# Designing a minibinder against a DUF5666 domain

The target is a DUF5666 domain-containing protein from Niastella.

Target sequence: MAKSAKKAKPKPKPSIKTKGETVKPQALTASSLVATEAPHSQQVNIAFTFTGGLGQATAVLFRRGVLINMQSVSNSGNINFSNVQTGDVVAVNGVCAGKAVVAINTDTVPDSPEEFTAGLIIASYLIK

Starting binder sequence: NKKSFKRIFEFIKEKFEKFIKEKKASDEEKEIFFDLLEPIIKVWAKFFGISEEEVEKAIEELKKAVN

The predicted pose of the binder on its target:
């Protein structure tokens, strides 16, 4: 079972007890042996759509609790982070006078898009 | 940690000042947005374990910078 993060944490799946499985070690060993420390260049786009009024938002990229990068948009726009890794967290916050939709181009927990209509945008997305 | 909170706070303050000025937010929009900044700062402060005293100072600083 995956451990929960601290406060703004996505919903992890249960940790596994691997047994009932007949997967053989050699099927997994090849993957382990070729695991080199190559940077994974995943590009993550966070699209903000504001309708019915002005909006402003900030996205902050965390890796293992460390602040890596941050960017903002004024009204509708996109934030792009390069060199994003599985397990990174994109935390978003902002304000909107109307409706806001946050959409991320990769698999996340929780899923996107997410809609905000109460004027306040606060969410965290775990990058799968 | 307090360094990460400070970096995020300063970034939000700077970008919000630019947003308000450049988009010519109405007086009503400004008031709504100022009221919404406080919970945003408090969420970050709670995440990083920032004291309530320090949070109050940050909010005061933000109000002065945007007005």
């Amino acid at each position: 079972m995956a451990k929960s993060a601290k406060k703004a944490k996505p919903k992890p799946k249960p940790s596994i007890k691997t047994k009932g499985e007949t997967v053989k070690p050699q099927a997994l060993t090849a993957s382990s042996l070729v695991a080199t420390e190559a940077p994974h260049s995943q590009q993550v786009n966070i699209a903000f759509t504001f309708t019915g009024g002005l909006g402003q938002a900030t996205a902050v990229l965390f890796r293992r609790g460390v602040l890596i990068n941050m960017q903002s948009v004024s009204n509708s726009g996109n934030i792009n982070f390069s060199n994003v890794q599985t397990g990174d967290v994109v935390a978003v916050n902002g304000v909107c006078a109307g409706k806001a939709v946050v959409a991320i181009n990769t698999d996340t927990v929780p899923d996107s898009p997410e809609e905000f209509t109460a004027g306040l945008i606060i969410a965290s997305y775990l990058i799968k | 940690n307090k360094k990460s909170f400070k970096r995020i706070f300063e970034f939000i303050k700077e970008k919000f000042e630019k947003f308000i000025k450049e988009k010519k937010a109405s007086d009503e929009e400004k008031e709504i947005f100022f009221d919404l900044l406080e919970p945003i700062i408090k969420v970050w402060a709670k995440f990083f374990g920032i004291s309530e005293e320090e949070v109050e100072k940050a909010i005061e600083e933000l109000k002065k910078a945007v007005n």

Every structure and binding outcome here is a computed prediction, and none comes from an experiment.

## Along the binding face

What happens when the binder takes p.Lys15Glu/p.Phe47Met, one mutation in each of its first two helices? Predicted affinity is essentially unchanged. Glu15 keeps the lysine's contact with target Ser72 and adds a hydrogen bond to it, while Met47 only grazes target Phe62, against which the phenylalanine rests. A polar gain may offset a hydrophobic loss, or neither may matter much. The starting design remains the incumbent, the best so far.

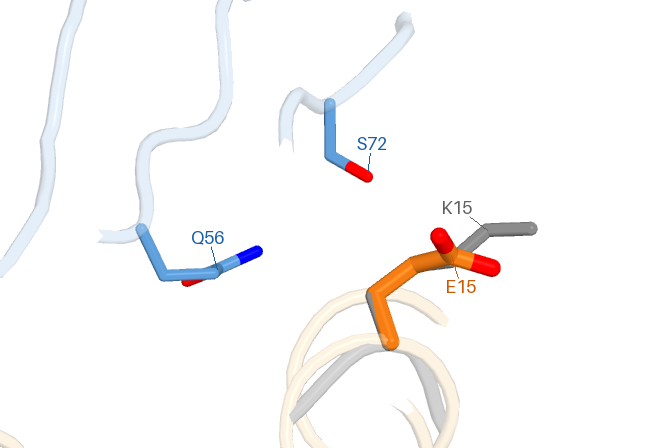
The p.Lys15Glu mutation near target Gln56 and Ser72, with the old side chain in gray, the new one in orange and target residues in blue. Each close-up shows one of several predicted models, with close polar atoms joined by dashes; only those that persist from model to model count as bonds in the text.

How does p.Phe11Leu/p.Phe48Tyr, again in helices 1 and 2, compare? Predicted affinity decreases sharply, and no reliable binding pose emerges. In the incumbent, Phe11 spreads across target Thr58, Met70, Gln71 and Ser72, and Phe48 meets target Phe62. Leucine lacks the broad ring, and tyrosine brings a hydroxyl to a nonpolar contact. Either could be responsible, and neither is kept.

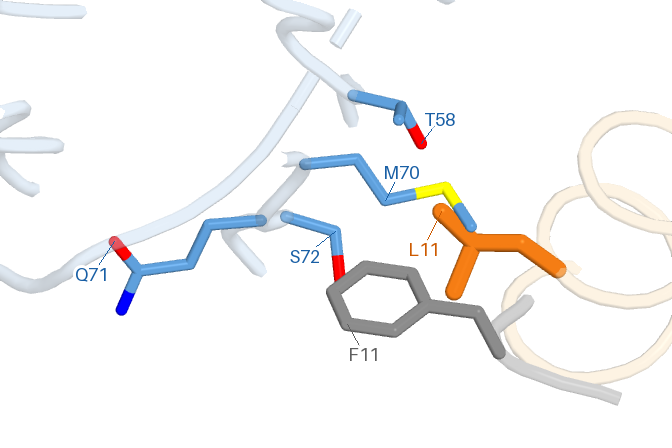
The p.Phe11Leu mutation with target Thr58, Met70, Gln71 and Ser72.

What about p.Ser4Tyr/p.Lys21Glu, toward opposite ends of helix 1? This variant comes out ahead in the prediction and becomes the incumbent. Ser4 hardly reaches target Leu67, whereas Tyr4 lies against both Val66 and Leu67. Position 21 has no lasting target contact before or after, and binder Phe47 loses its packing against target Phe62. A ring covering two hydrophobic side chains is the likelier source of the gain, although the mutations are not tested apart.

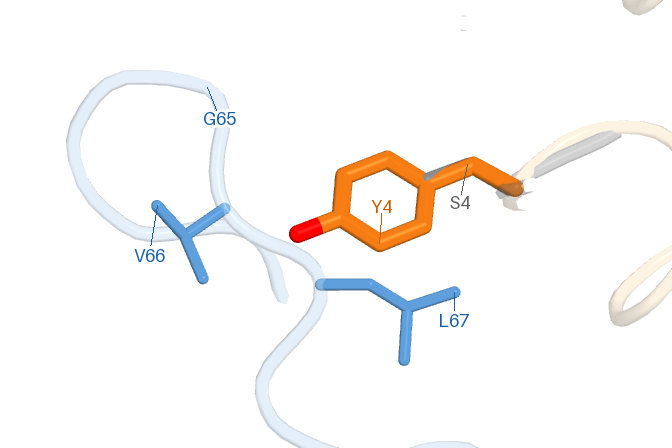
The p.Ser4Tyr mutation beside target Gly65, Val66 and Leu67.

## Helix 1 and the adjoining loop

What does p.Phe16Val/p.Lys23Tyr do in the later part of helix 1? It is predicted to weaken binding greatly, leaving no trustworthy pose, and is discarded. The incumbent's Phe16 only brushes target Gln56 and Val95, while Lys23 lies along target Leu54 and Asn75. Valine is smaller than phenylalanine and less suited to a helix, so the binder's fold may suffer. Alternatively, a rigid ring may fit poorly where the flexible lysine sits.

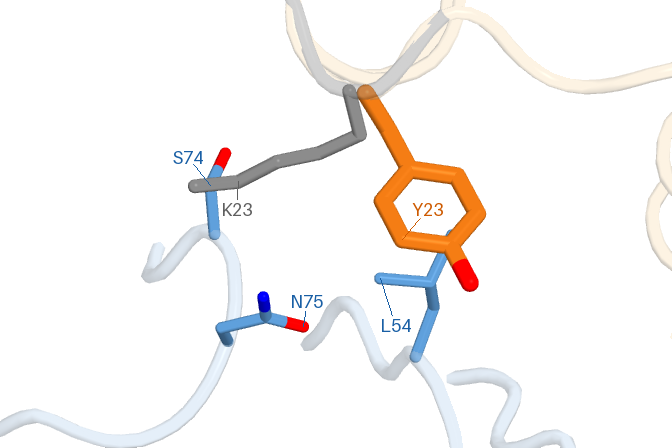
The p.Lys23Tyr mutation, overlaid on the earlier pose, with target Leu54, Ser74 and Asn75.

How does the same helix respond to p.Ile8Val/p.Lys23Glu? The predicted effect is negative, so the incumbent stays. Glu23 still touches target Leu54 and now hydrogen-bonds to Asn75, and binder Phe47 regains target Phe62. However, Ile8 packs against target Leu67, whereas the shorter Val8 only skims Leu67 and Met70. The lost hydrophobic contact or the charge reversal may outweigh those additions: a new hydrogen bond does not guarantee a gain.

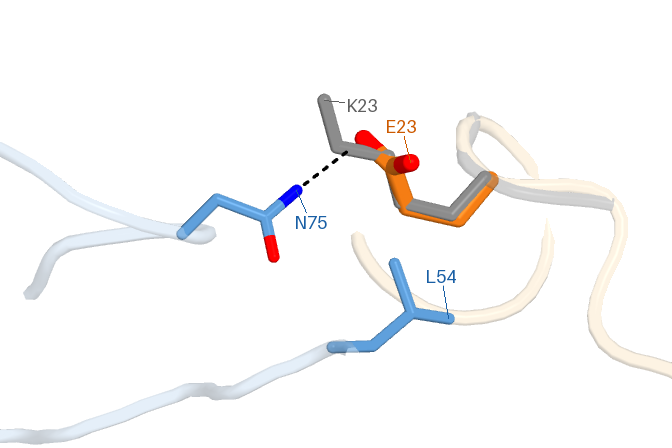
The p.Lys23Glu mutation near target Leu54 and Asn75, with the old binder overlaid on the new pose.

Where does p.Arg7Val/p.Phe19Asn, also in helix 1, leave the design? Far behind in the prediction, and it is dropped. Position 7 is marginal to target Leu67 and Met70 with either residue. Phe19, by contrast, covers target Leu54, Gly55, Gln56 and Ser74, and the small, polar Asn19 holds none of them. The pose shifts: binder Ile8, Ile40 and Val43 find new contacts, but Phe11 and Lys15 leave target Ser72, and Lys23 leaves target Leu54. This suggests that the ring helps to position the whole helix.

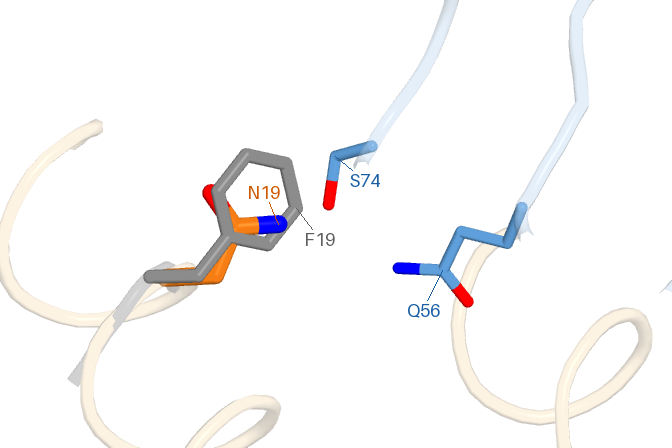
The p.Phe19Asn mutation near target Gln56 and Ser74, with the old binder overlaid on the new pose.

What follows from p.Ile20Val/p.Ser26Asn, in helix 1 and the loop after it? The pair is computed to be strongly unfavorable and is not kept. Neither position makes steady contact with the target in either design, and binder Phe47 even recovers its packing on target Phe62. The contacts do not explain this result, though a change in the binder's own core or loop geometry might.

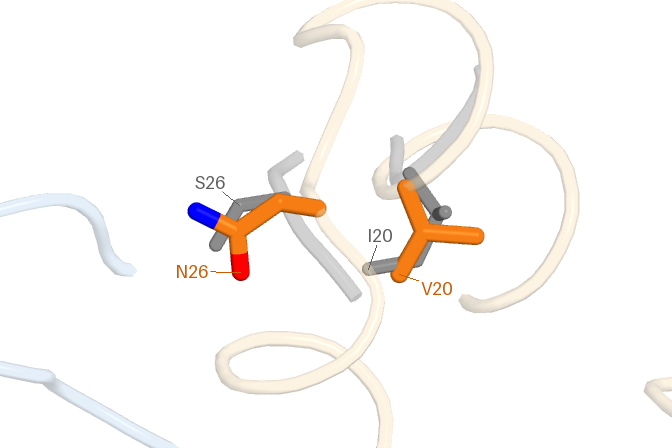
The p.Ile20Val/p.Ser26Asn mutations, with no target residue close enough to be drawn.

And p.Phe9Ser alone, in helix 1? Predicted affinity decreases steeply, and the incumbent stands. Neither side chain engages the target consistently, yet binder Ile40, on another helix, loses target Ile122. With only one mutation, the cause lies at position 9. The phenylalanine plausibly braces the binder's helices in a way that a small, polar serine cannot.

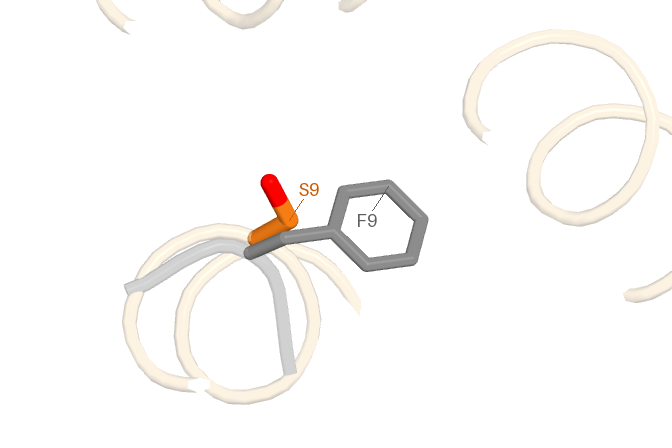
The p.Phe9Ser mutation, with the old binder overlaid on the new pose and no target residue near enough to show.

## Helix 2 and its neighbors

What is the effect of p.Leu37Asn/p.Ala65Val, in helices 2 and 3? The variant falls far behind in the prediction, has no dependable pose and is set aside. In the incumbent, Leu37 rests on target Val95, while Ala65 makes no regular target contact. Asparagine is a poor partner for a nonpolar valine, which could explain the loss, but an effect of Val65 on the fold cannot be excluded.

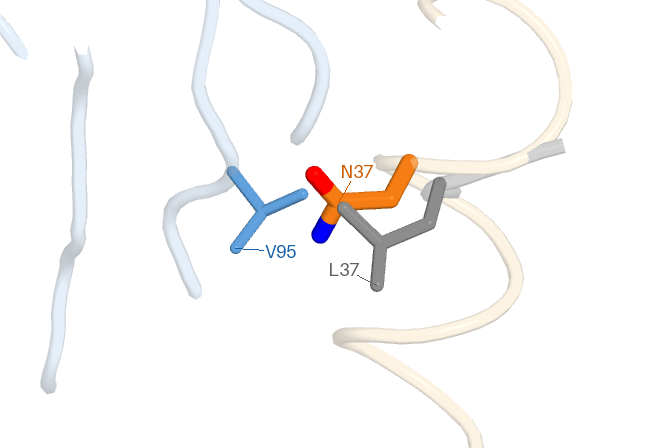
The p.Leu37Asn mutation, overlaid on the earlier pose, with target Val95.

How does p.Pro39Lys fare, in the middle of helix 2? It is predicted to strengthen binding and joins the incumbent. Both residues lie against target Leu120, so the contacts alone do not account for the gain. Proline lacks the backbone NH needed for a helical hydrogen bond. Lysine may therefore steady the helix while the hydrocarbon part of its side chain preserves the contact.

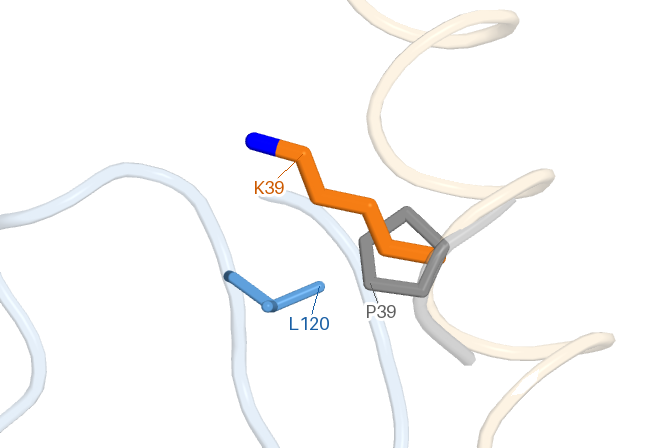
The p.Pro39Lys mutation beside target Leu120.

What if helix 2 and the following loop take p.Leu37Asn/p.Ile50Val? The predicted effect is strongly negative, and both are left behind. Asn37 scarcely touches target Val95, where leucine packs, and position 50 has no steady target contact either way. Binder Ile40 loses target Ile122, although binder Trp44 gains target Asn93 and a backbone hydrogen bond links binder Lys15 with target Gln56. Two large losses now share Asn37, which casts suspicion on it without isolating it.

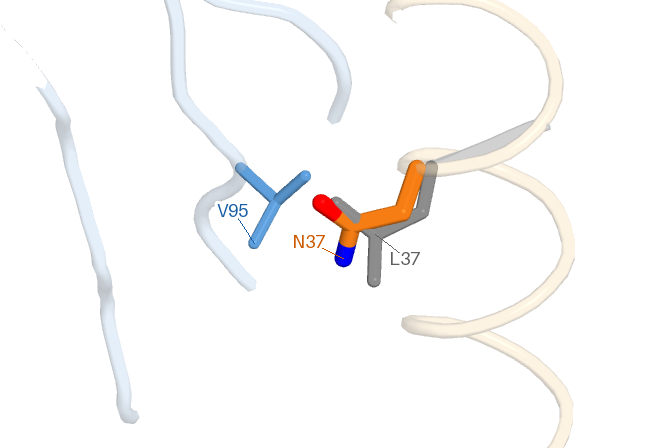
The p.Leu37Asn mutation near target Val95, with the old binder overlaid on the new pose.

What comes of p.Leu37Val/p.Phe48Leu, both in helix 2? Predicted affinity decreases, and the incumbent is retained. Val37 all but loses target Val95, Leu48 no longer holds target Phe62, and binder Ile40 again lets go of target Ile122. Both replacements are hydrophobic but smaller, which suggests that these sites need reach and shape as well as nonpolar character.

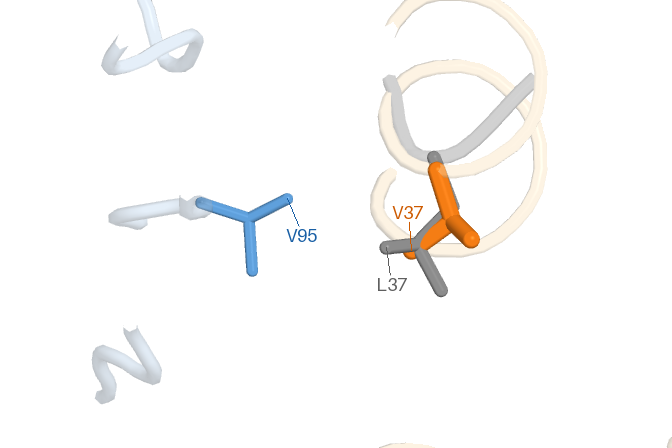
The p.Leu37Val mutation beside target Val95.

## The aromatic positions

How does the prediction treat p.Phe11Tyr/p.Trp44Gln, in helices 1 and 2? It finds the pair highly unfavorable, and neither is adopted. Tyr11 keeps all the phenylalanine's partners and adds a hydrogen bond to the backbone of target Ser72. Gln44 hydrogen-bonds to target Asn93 but gives up the tryptophan's packing against Val60, Phe62 and Ala91. Elsewhere, binder Leu37 loses target Val95, while binder Ile12 and Lys15 gain contacts with target Thr58 and Gln56, respectively. Uncovering the hydrophobic patch beneath the tryptophan seems the most likely cost.

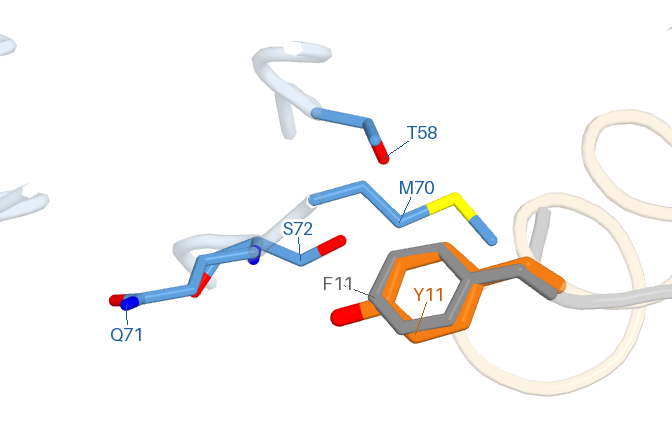
The p.Phe11Tyr mutation with target Thr58, Met70, Gln71 and Ser72.

What happens with p.Tyr4Met/p.Phe19Glu, in helix 1? This variant is predicted to weaken binding severely, yields no convincing pose and is rejected. It removes the tyrosine ring from target Val66 and Leu67, and puts a charged group where Phe19 covers target Leu54, Gly55, Gln56 and Ser74. As with Asn19, a polar residue probably cannot replace that broad surface, though Met4 may contribute too.

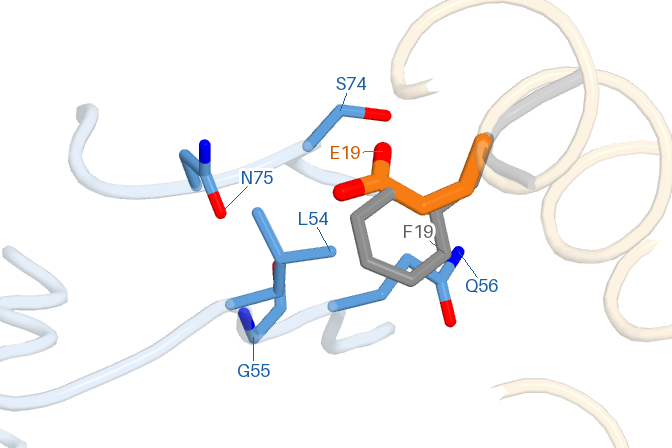
The p.Phe19Glu mutation, overlaid on the earlier pose, with target Leu54, Gly55, Gln56, Ser74 and Asn75.

And p.Phe11Gly/p.Glu29Asp, one in each of the first two helices? Predicted affinity decreases drastically, with no credible pose, so the incumbent holds. Glu29 is only in light contact with target Leu54, and aspartate is a modest change. Glycine removes the entire side chain spanning target Thr58, Met70, Gln71 and Ser72, and also makes a helix more flexible, so it is the stronger suspect.

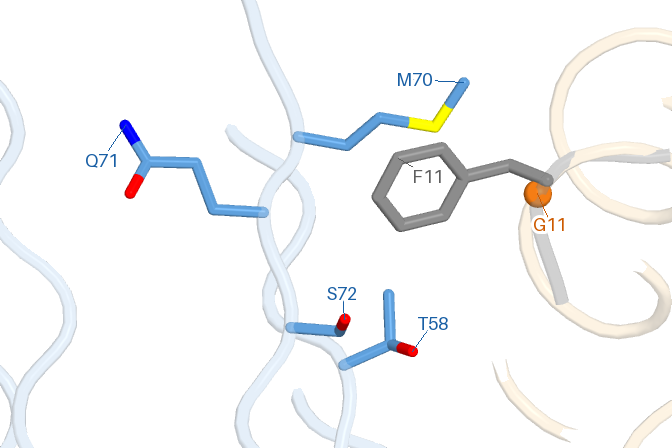
The p.Phe11Gly mutation, overlaid on the earlier pose, with target Thr58, Met70, Gln71 and Ser72.

## The connecting loop and the helices it joins

What does p.Ala25Leu/p.Leu36Gly do, in the loop and helix 2? The predicted effect is positive, and both mutations enter the incumbent. Leu25 settles against target Leu54, which alanine hardly reaches. Gly36 only grazes target Val95 and Leu120, giving up the leucine's packing on those residues and Gly119. Binder Phe33 trades target Ala97 for Gly55, and the backbone hydrogen bond between binder Lys15 and target Gln56 appears. The new leucine may outweigh the lost one, or glycine may let the helix seat differently; the pair cannot tell us which.

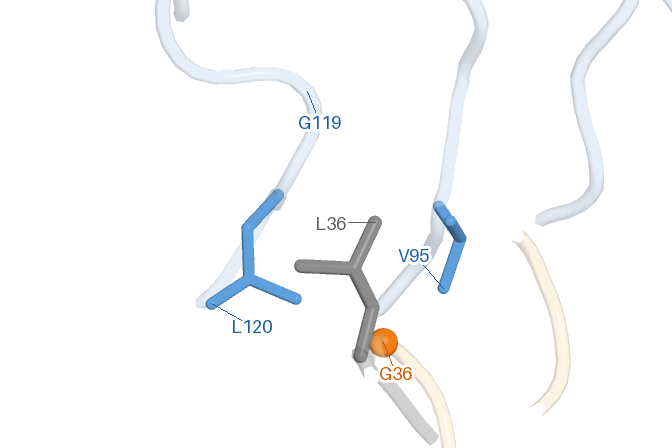
The p.Leu36Gly mutation near target Val95, Gly119 and Leu120.

How does p.Ile8Pro fare in helix 1? It comes out far behind in the prediction and is not carried forward. Pro8 still packs against target Leu67, but binder Tyr4 loses target Val66 and Leu67, and binder Lys15 loses its hydrogen bond with target Gln56. Binder Phe33 regains target Ala97. Losses on both sides of the proline suggest that it distorts the helix, even while its own contact survives.

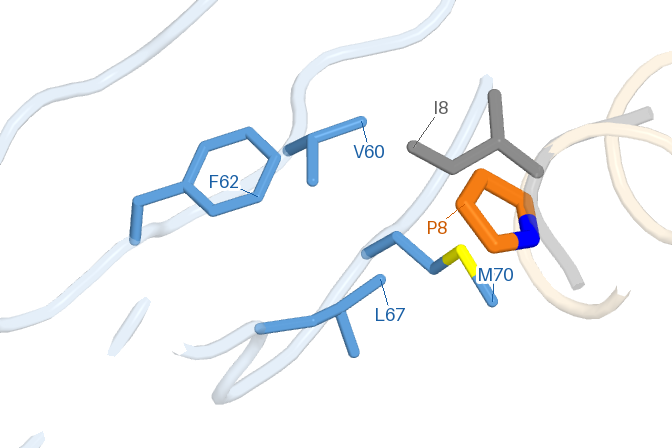
The p.Ile8Pro mutation with target Val60, Phe62, Leu67 and Met70.

## What the target asks of a binder

The best design overall carries p.Ser4Tyr/p.Lys21Glu/p.Ala25Leu/p.Leu36Gly/p.Pro39Lys. It comes out far ahead of the starting design in the prediction, with a confidently modelled interface.

Final binder sequence: NKKYFKRIFEFIKEKFEKFIEEKKLSDEEKEIFFDGLEKIIKVWAKFFGISEEEVEKAIEELKKAVN

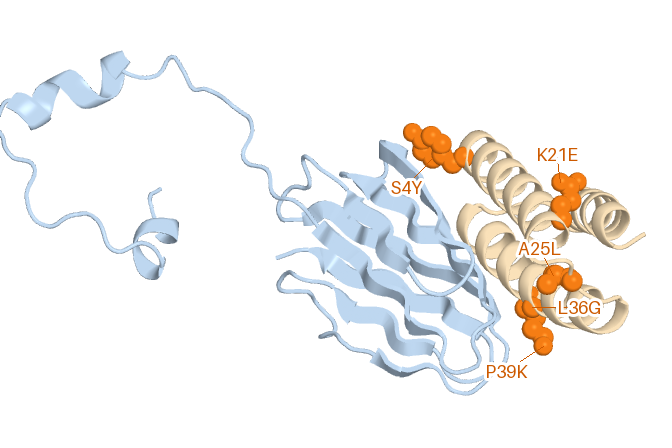
The whole final complex, with the target in pale blue, the binder in pale orange and side chains that differ from the start as orange spheres.

The predictions favor large nonpolar side chains laid across the target's strands from two regular helices. On binder helix 1, that means an aromatic Tyr4 and a full-sized Ile8 over the target's Val66 and Leu67 patch, Phe11 across target Thr58 and Met70 to Ser72, and Phe19 over target Leu54 to Gln56 and Ser74. Binder Leu25 adds further cover for target Leu54.

On helix 2, the favored design sets Phe33 and Leu37 against target Val95, Ile40 and Val43 against target Ile122, Trp44 over target Val60, Phe62 and Ala91, and Phe48 against target Phe62. Lysine is preferred to proline at binder position 39, and glycine is accepted at 36 in the company of Leu25. Because most mutations come in pairs, many of these preferences remain inferences, and binder Phe33, Ile40 and Val43 are never varied.

The predictions argue against smaller or polar residues at binder positions 11, 19, 37, 44 and 48, against trading broad packing for a hydrogen bond, and against proline within the binding helices. They also favor keeping residues such as binder Phe9, which makes no steady contact with the target but may hold the binding face in shape.